# Shaping a minibinder for a helix-turn-helix protein

The target is a helix-turn-helix domain-containing protein, and the sequence shown may be just one domain of it.

Target sequence: MNAALFTHSELLACEGLGLAPILMRKDEIINLKTAVHVTGRSEKTIRNWCKEFGIGVQPCPGAPLEISAPALEMVRHGDVAALELLREGKRNHPRVRRVFEHLGLP

Starting binder: SNLTPEQARFYSGLQGRLAHGFNVNAANLNHLDEYRRREEAAGSPPEDVRDVKEAMERTRAKMEVLRKALAFLAMLLA

The two are predicted to dock like this:
């Protein structure tokens, strides 16, 4: 198949096709040190999970990594269905609520 | 190529960001496929399995657009 043609605007729009960031409430945000502590995994592992699953973000250059505690728990337990529901904003779905309740989050 | 040095730097940066988007979607597709297999083996409700399959199809569609965009950028930057 021949390569498709793209306009400049269409190429820029493709940046939106990555995994959507998980929107986080303030009480859901943890830093890298806390993530290492609660999971028992290395900083390298946590950073790799943030890249692979889109569960953490630097809000601006030089800022500390902000990680979604519920998303981290879903990744740690391999519950990708819950993670996709959370990414879609379906925070009241029972599979998502179960994780929030476990963590003591509203 | 017909790109200025500034344009080439811009599109090379974009290429890297789109490649990352592709790779993250590919990893997510593998995780969804593994989850789907477990749910089917566990006899989960058909609607739950369908929802995962639809998420997989959406992920594949994103990857196909990214693949074509990356191929185009490769030609543009050559």
């Amino acid at each position: 198949m021949n390569a498709a043609l793209f306009t400049h605007s269409e190429l820029l729009a493709c940046e939106g096709l990555g995994l959507a960031p998980i929107l986080m409430r303030k009480d859901e945000i943890i830093n890298l040190k806390t993530a290492v502590h609660v999971t028992g995994r290395s900083e390298k592992t946590i950073r790799n999970w943030c890249k692979e699953f889109g569960i953490g973000v630097q809000p601006c250059p030089g800022a500390p990594l902000e990680i979604s505690a519920p998303a981290l728990e879903m990744v740690r337990h391999g519950d990708v269905a819950a993670l996709e529901l959370l990414r879609e904003g379906k925070r009241n779905h029972p599979r998502v609520r179960r994780v929030f309740e476990h963590l003591g989050l509203p | 190529s017909n790109l200025t040095p500034e344009q080439a730097r811009f599109y090379s940066g974009l290429q890297g960001r789109l490649a990352h988007g592709f790779n993250v979607n590919a990893a997510n597709l593998n995780h969804l496929d593994e989850y789907r297999r477990r749910e089917e083996a566990a006899g989960s409700p058909p609607e739950d399995v369908r929802d995962v399959k639809e998420a997989m199809e959406r992920t594949r569609a994103k990857m196909e657009v990214l693949r074509k965009a990356l191929a185009f950028l490769a030609m543009l930057l050559a």

The site on the target combines a hydrophobic stretch (Leu5, Phe6, Leu11, Cys14 and Leu17), a patch around Phe53, Val80 and Ala81, and several glutamates, including Glu15, Glu52 and Glu84. The 78-residue minibinder lays two helices across it.

All structures and binding effects here are computed rather than measured in a laboratory. Each variant is compared with its parent, the best design so far, and its mutations carry forward only if it becomes the new parent.

## 1. Phe72→Ile

Phe72, on the binder's second helix, rests against the target's Leu5, Phe6 and Leu11. With isoleucine there, predicted affinity decreases. Ile72 reaches only Phe6, and binder Tyr11 loses contact with target Leu11, suggesting that the broad ring spans this hydrophobic patch better than a small, branched side chain.

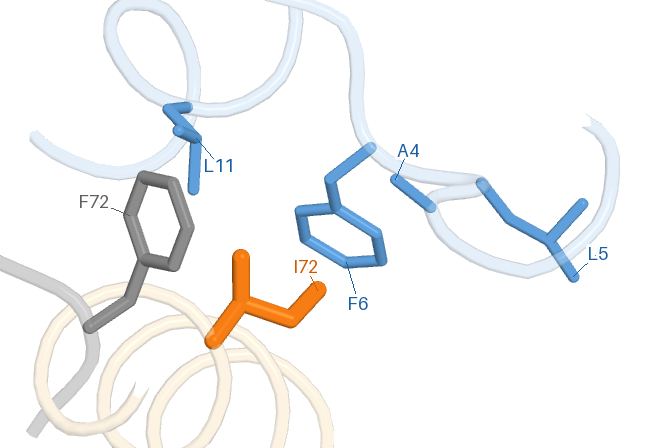
Phe72→Ile, with the old side chain in gray, the new one in orange, and target Ala4, Leu5, Phe6 and Leu11 in blue. These views use one predicted model apiece and draw its polar contacts as dashes; the text goes by what most predictions agree on, which may be fewer bonds.

## 2. Arg17→Gly/Leu18→Met/His31→Met/Met75→Tyr

On the first helix, Arg17 forms a salt bridge with target Glu15, Leu18 touches Cys14 and Glu15, and His31 hydrogen-bonds to Glu52 while contacting Phe53 and Val80. Met75, on the second, grazes target Ala3.

The combination is computed to be unfavorable. Met18 adds contact with target Leu11, but Met31 keeps only Val80, and Gly17 and Tyr75 have no stable partner. The lost bonds to two glutamates may account for the decline.

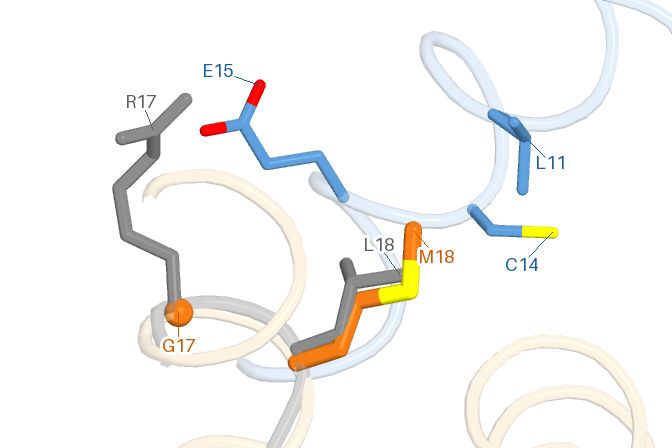
Leu18→Met and Arg17→Gly near target Leu11, Cys14 and Glu15, with the parent overlaid on the new pose.

## 3. Phe10→Leu/Leu32→Phe/Leu66→Ile/Leu73→Ala

Binder Phe10 lies against the target's His8 and Leu12, Leu32 brushes Val80, Leu66 meets Cys14 and Leu17, and Leu73 covers Leu11. Predicted affinity decreases sharply, and the model cannot place the binder with confidence. Trimming or reshaping several hydrophobic contacts may undermine the fit, though no single mutation can be blamed.

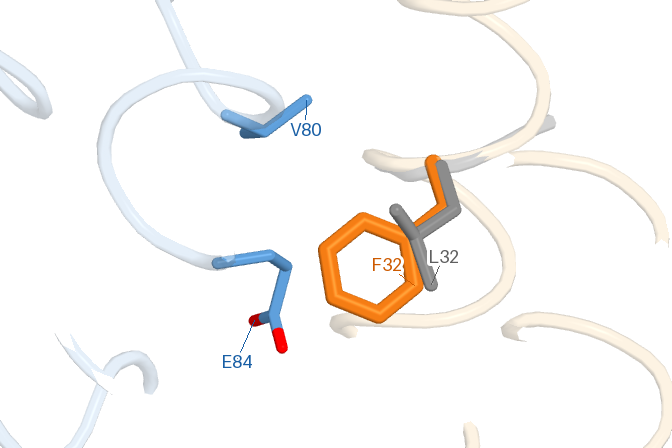
Leu32→Phe near target Val80 and Glu84, with the variant overlaid on the parent's pose.

## 4. Asn25→His/Phe72→Val

Asn25, on the first helix, hydrogen-bonds to the backbone of target Leu17, while Phe72 covers Leu5, Phe6 and Leu11. By the model, this variant is much less likely to bind. No reliable pose emerges. Valine is probably too small for the patch, and histidine may not reproduce asparagine's bonding geometry.

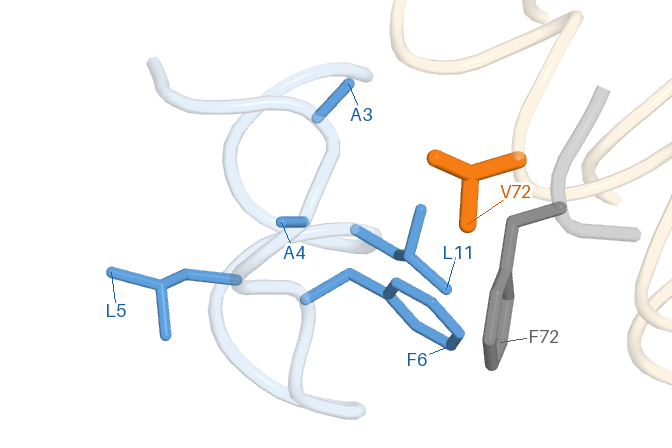
Phe72→Val beside target Leu5, Phe6 and Leu11.

## 5. Leu32→Ser/Leu66→Phe

Binder Leu32 just reaches target Val80, and Leu66 sits against Cys14 and Leu17. The pair of mutations is predicted to be harmful. The binder's placement becomes uncertain, so contacts cannot show whether the polar serine, the bulky ring or both are responsible.

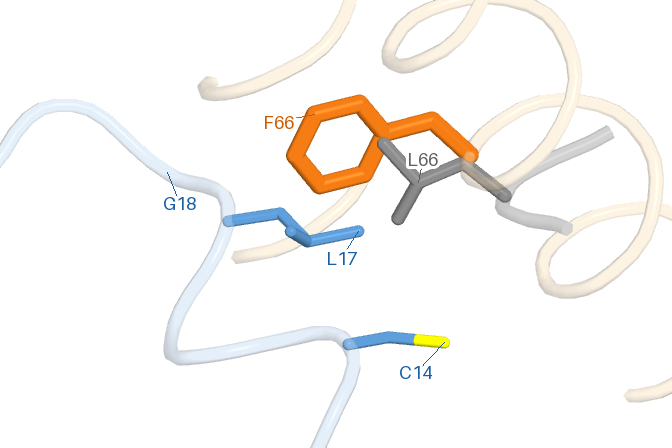
Leu66→Phe beside target Cys14, Leu17 and Gly18.

## 6. Glu39→Gln

Glu39, on the first helix, makes only glancing contact with target Arg95. Removing its charge is predicted to be harmless but no help, and the parent stays. Gln39 has no lasting target contact, consistent with a peripheral position in this design.

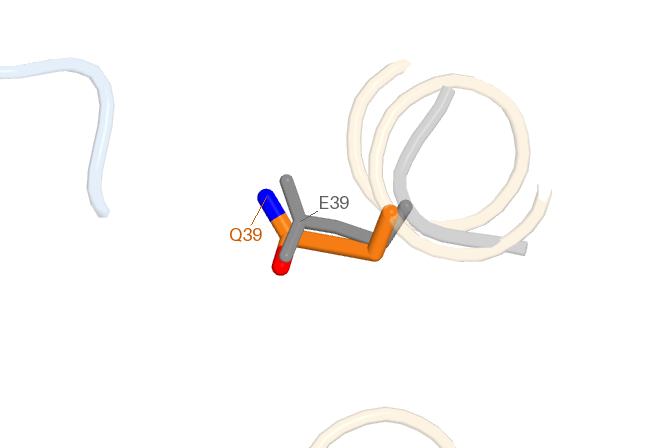
Glu39→Gln, with the parent overlaid on the new pose and no target residue close enough to draw.

## 7. Ala27→Arg

Ala27, on the first helix, rests against target Glu52. With arginine, predicted affinity increases greatly, and this variant becomes the parent.

Arg27 forms a salt bridge with Glu52. A long, positive side chain can complement that carboxylate as a methyl group cannot, which likely explains the gain. Nearby contacts also adjust: binder Leu32 meets Glu84, Tyr35 trades its hydrogen bond to Arg95 for packing against His93 and Arg95, and His31 leaves Phe53.

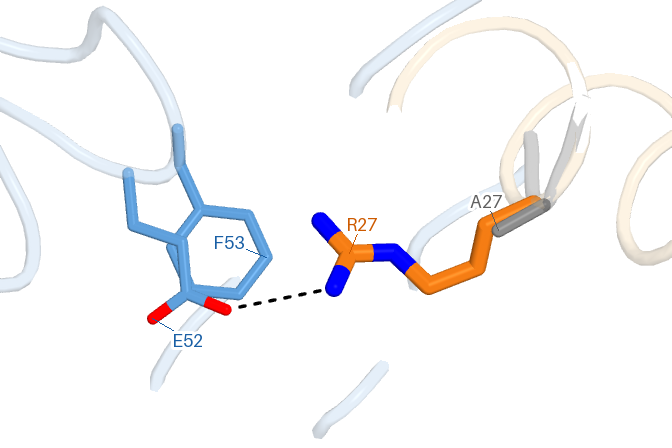
Ala27→Arg near target Glu52 and Phe53, with the earlier binder overlaid on the new pose.

## 8. Lys68→Gln

Lys68, on the second helix, lies along target Ala4 and Phe6. The swap is computed to be neutral and is not kept. Gln68 touches the same residues, so the contact probably depends on the side chain's carbon stem more than its charge.

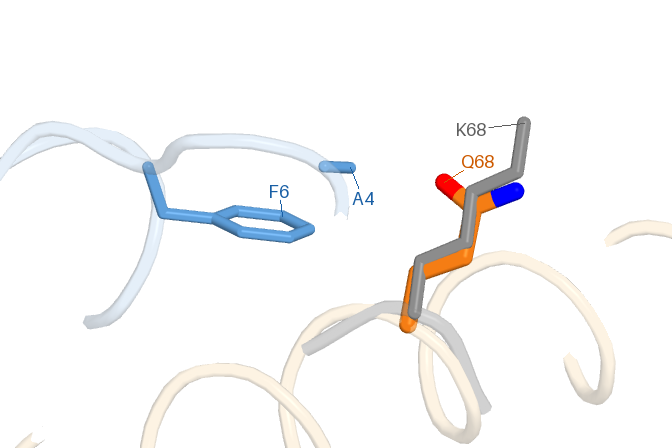
Lys68→Gln beside target Ala4 and Phe6.

## 9. Ser12→Gln/Gly21→Ser/Glu34→Ala/Asp51→Glu

Binder Ser12 and Glu34 have no regular target partners, and Gly21 skims Gly18. Asp51, on the second helix, touches target His93 and forms a salt bridge with Lys90.

Together these mutations are computed to be unfavorable. Glu51 only brushes Leu85 and His93, and the other three make little or no contact. The missing salt bridge is a plausible cause, since preserving a charge need not preserve its placement.

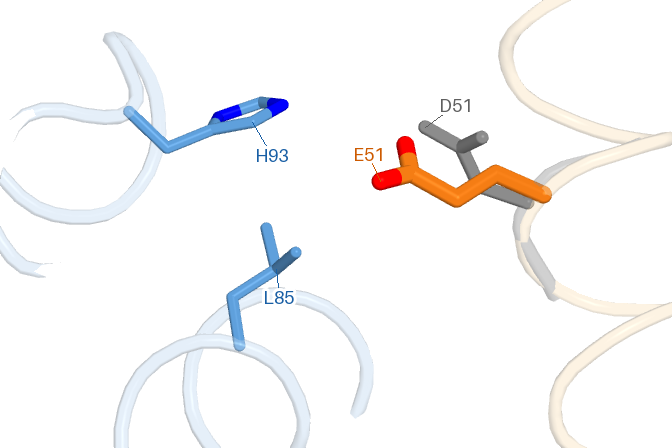
Asp51→Glu near target Leu85 and His93, with the parent overlaid on the new pose.

## 10. Tyr11→Ser/Phe72→Leu

Binder Tyr11 hydrogen-bonds to target His8 and leans on His8 and Leu11, next to the patch under Phe72. Replacing both rings is predicted to be very harmful, and the model finds no dependable pose. Every variant so far that shrinks Phe72 fares worse, hinting that its ring matters, although losing Tyr11 may also contribute.

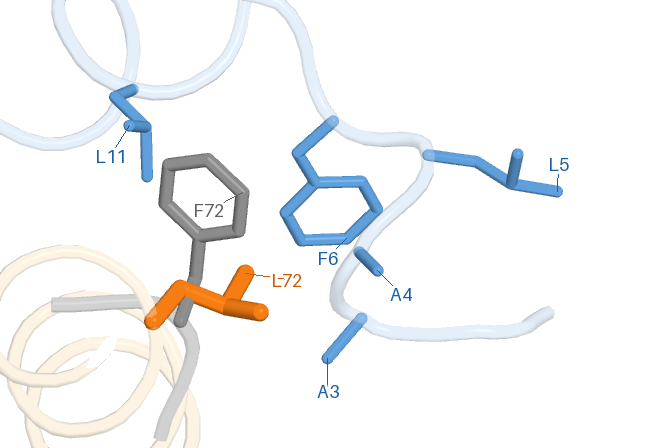
Phe72→Leu beside target Leu5, Phe6 and Leu11.

## 11. Asn28→Ile

Asn28, on the first helix, touches and hydrogen-bonds to target Glu84. The isoleucine variant is less likely to bind, by the model. Ile28 contacts Phe53 and Glu84, but its side chain cannot hydrogen-bond. The binder also shifts, breaking Arg27's salt bridge with Glu52. In this parent, those losses seem to outweigh the added packing.

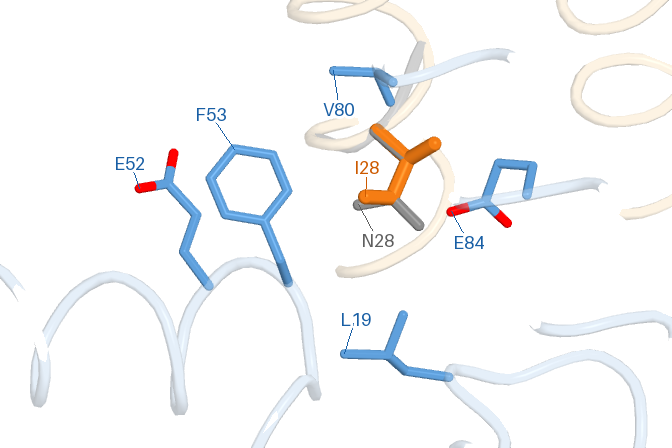
Asn28→Ile near target Glu52, Phe53 and Glu84, with the parent overlaid on the new pose.

## 12. Gly21→Leu/Val52→Phe

Binder Gly21 lightly touches target Gly18, while binder Val52, on the second helix, contacts Leu85. Predicted affinity decreases steeply. Leu21 now meets Glu15, Phe52 meets Ala81 instead of Leu85, and binder Asn28, Leu32 and Tyr35 each give up some packing. The extra bulk may disturb how the helices settle.

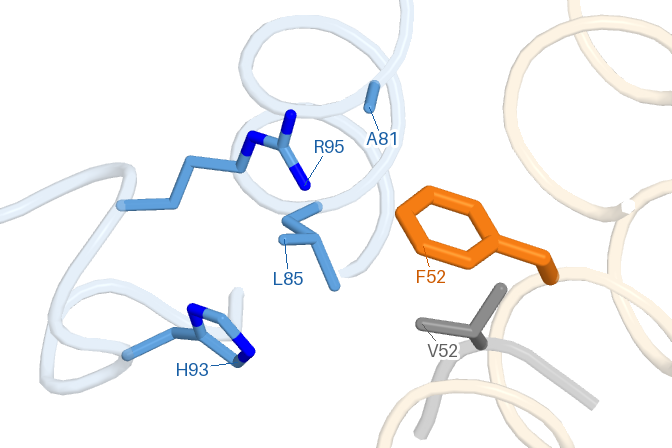
Val52→Phe beside target Ala81, Leu85, His93 and Arg95.

## 13. Val24→Gln/Tyr35→Gln

On the first helix, Val24 grazes target Gly18, and Tyr35 lies against Ala81, His93 and Arg95. The two glutamines are predicted to be helpful, giving a new parent.

Gln24 hydrogen-bonds to the backbone of target Leu19, and Gln35 to Asp79 and the backbone of Val80 and Ala81. Binder His31 also picks up a hydrogen bond to Glu52 and contact with Phe53. Amides both donate and accept hydrogen bonds, which probably suits exposed backbone, though neither mutation is tested alone.

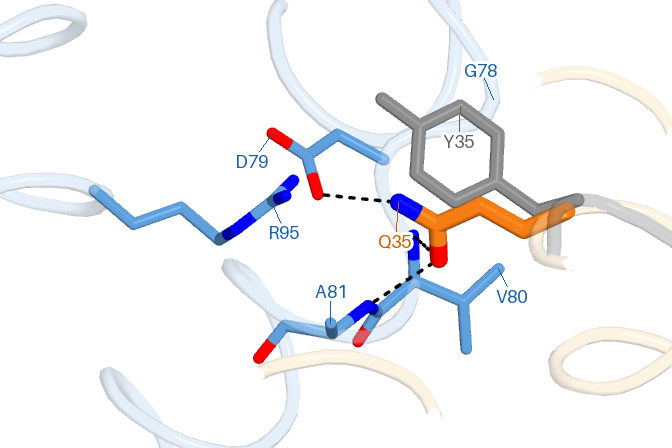
Tyr35→Gln near target Asp79, Val80 and Ala81, with the earlier binder overlaid on the new pose.

## 14. Asn28→Ile/Ala55→Ile/Val65→Ile/Lys68→Gln

Binder Asn28 now touches target Leu19 and hydrogen-bonds to Glu84. On the second helix, Ala55 scarcely reaches target Ala81, Val65 meets Leu17, and Lys68 meets Ala4 and Phe6. The set is computed to be favorable, and all four mutations carry forward.

Ile28 nestles among target Leu19, Phe53, Val80 and Glu84, while Ile55 reaches Ala81, Glu84 and Leu85. Ile65 and Gln68 keep the same partners. Arg27 again loses its salt bridge, but broader packing may now compensate. Because Asn28→Ile alone is predicted to be harmful in variant 11, its value appears to depend on the surrounding residues.

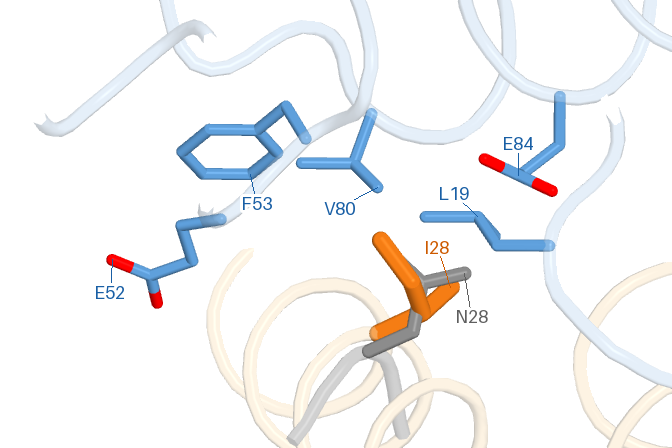
Asn28→Ile among target Leu19, Phe53, Val80 and Glu84.

## 15. Gln35→His/Leu73→Tyr

Binder Gln35 hydrogen-bonds to target Asp79 and the neighboring backbone, and Leu73 touches Leu11. With these replacements, predicted affinity decreases. His35 keeps the backbone bonds but loses the one to Asp79. Tyr73 still contacts Leu11, while binder Tyr11 no longer does. Either loss could contribute.

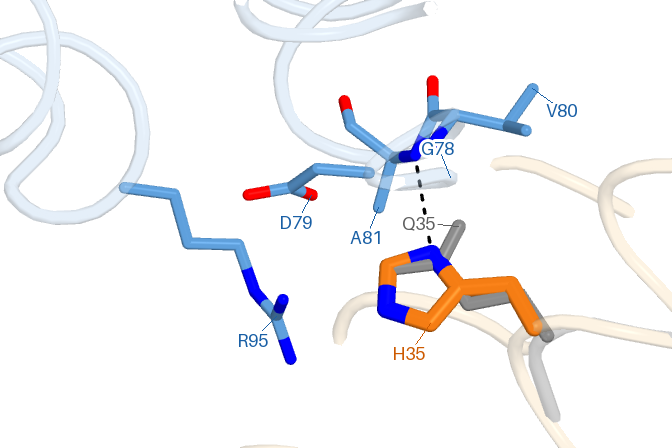
Gln35→His beside target Asp79, Val80 and Ala81.

## 16. Leu14→Lys

Leu14, on the first helix, sits against target Leu11 and Glu15. Predicted affinity is essentially unchanged, so the parent stays. Lys14 still touches Leu11 and adds a salt bridge with Glu15, but binder Phe10 loses Leu12 and Tyr11 loses its hydrogen bond to His8. The gains and losses may cancel.

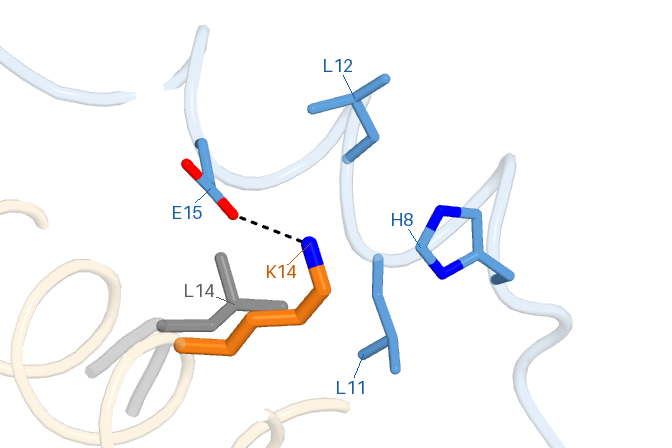
Leu14→Lys beside target His8, Leu11, Leu12 and Glu15.

## 17. Leu18→Trp/Gln24→Ser/Gln35→Phe/Arg58→Asn

Binder Leu18 contacts target Cys14 and Glu15, Gln24 and Gln35 hydrogen-bond around Leu19 and Asp79, and Arg58 pairs with Glu88 while lying near Lys90.

This combination is computed to be strongly unfavorable. Trp18, Ser24 and Phe35 all touch the target, but the glutamines' hydrogen bonds vanish, and Asn58 has no stable partner. Packing apparently fails to replace the polar interactions.

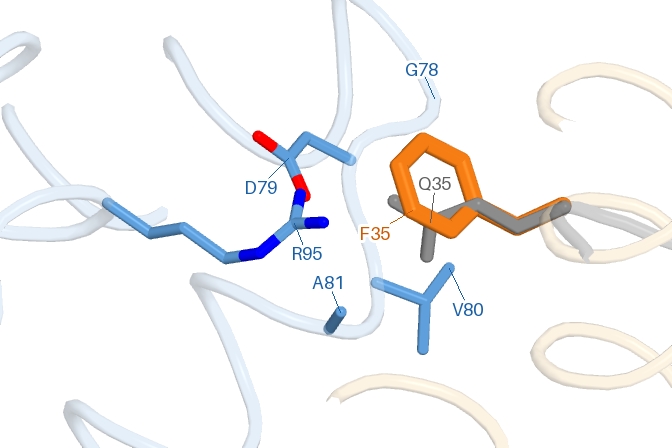
Gln35→Phe beside target Gly78, Asp79 and Ala81.

## 18. Phe10→Arg/Arg17→Asp

Binder Phe10 covers target His8 and Leu12, and Arg17 pairs with Glu15. By the model, the variant is about as likely to bind as the parent, which stays. Arg10 only skims His8, binder Tyr11 loses its hold on His8, and Asp17 puts a negative charge near Glu15. These contacts do not explain the neutral result.

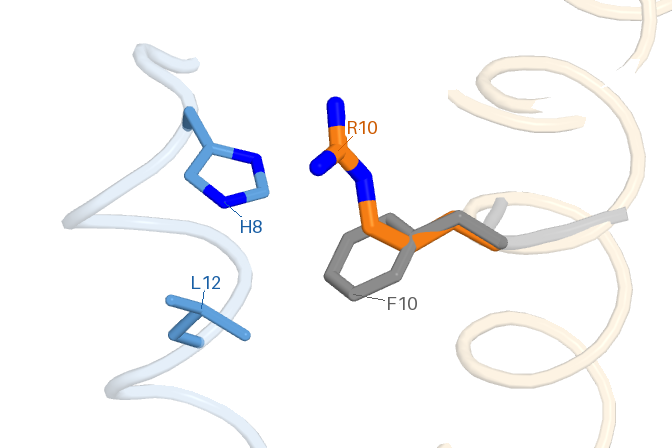
Phe10→Arg beside target His8 and Leu12.

## What this target wants from a binder

The best design is variant 14, with predicted affinity far above the start and a confidently modelled interface. It carries Val24→Gln/Ala27→Arg/Asn28→Ile/Tyr35→Gln/Ala55→Ile/Val65→Ile/Lys68→Gln.

Final binder: SNLTPEQARFYSGLQGRLAHGFNQNARILNHLDEQRRREEAAGSPPEDVRDVKEIMERTRAKMEILRQALAFLAMLLA

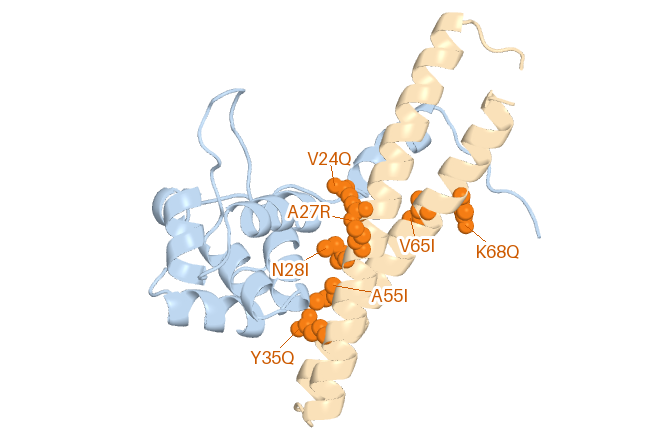
The final complex, with the target in pale blue, the binder in pale orange, and side chains that differ from the start as orange spheres.

The predictions favor hydrophobic coverage of the target's N-terminal stretch, especially an aromatic ring at binder position 72, with Tyr11, Leu66 and Leu73 as likely support. They also favor amides at binder positions 24, 25 and 35, where target backbone is within reach, and retain His31 and Arg58 opposite target Glu52 and Glu88.

Arginine at 27 gives the only large predicted gain from a single mutation, although its salt bridge is absent from the final model. Isoleucines at 28 and 55 cover the surface around target Val80 and Ala81, but are favored only as part of a combination. Binder positions 14, 39 and 68 tolerate the substitutions tried.

The predictions argue against shrinking Phe72, putting rings in place of Gln35, adding bulk at 21 and 52 together, or giving up hydrogen bonds without enough close packing in return.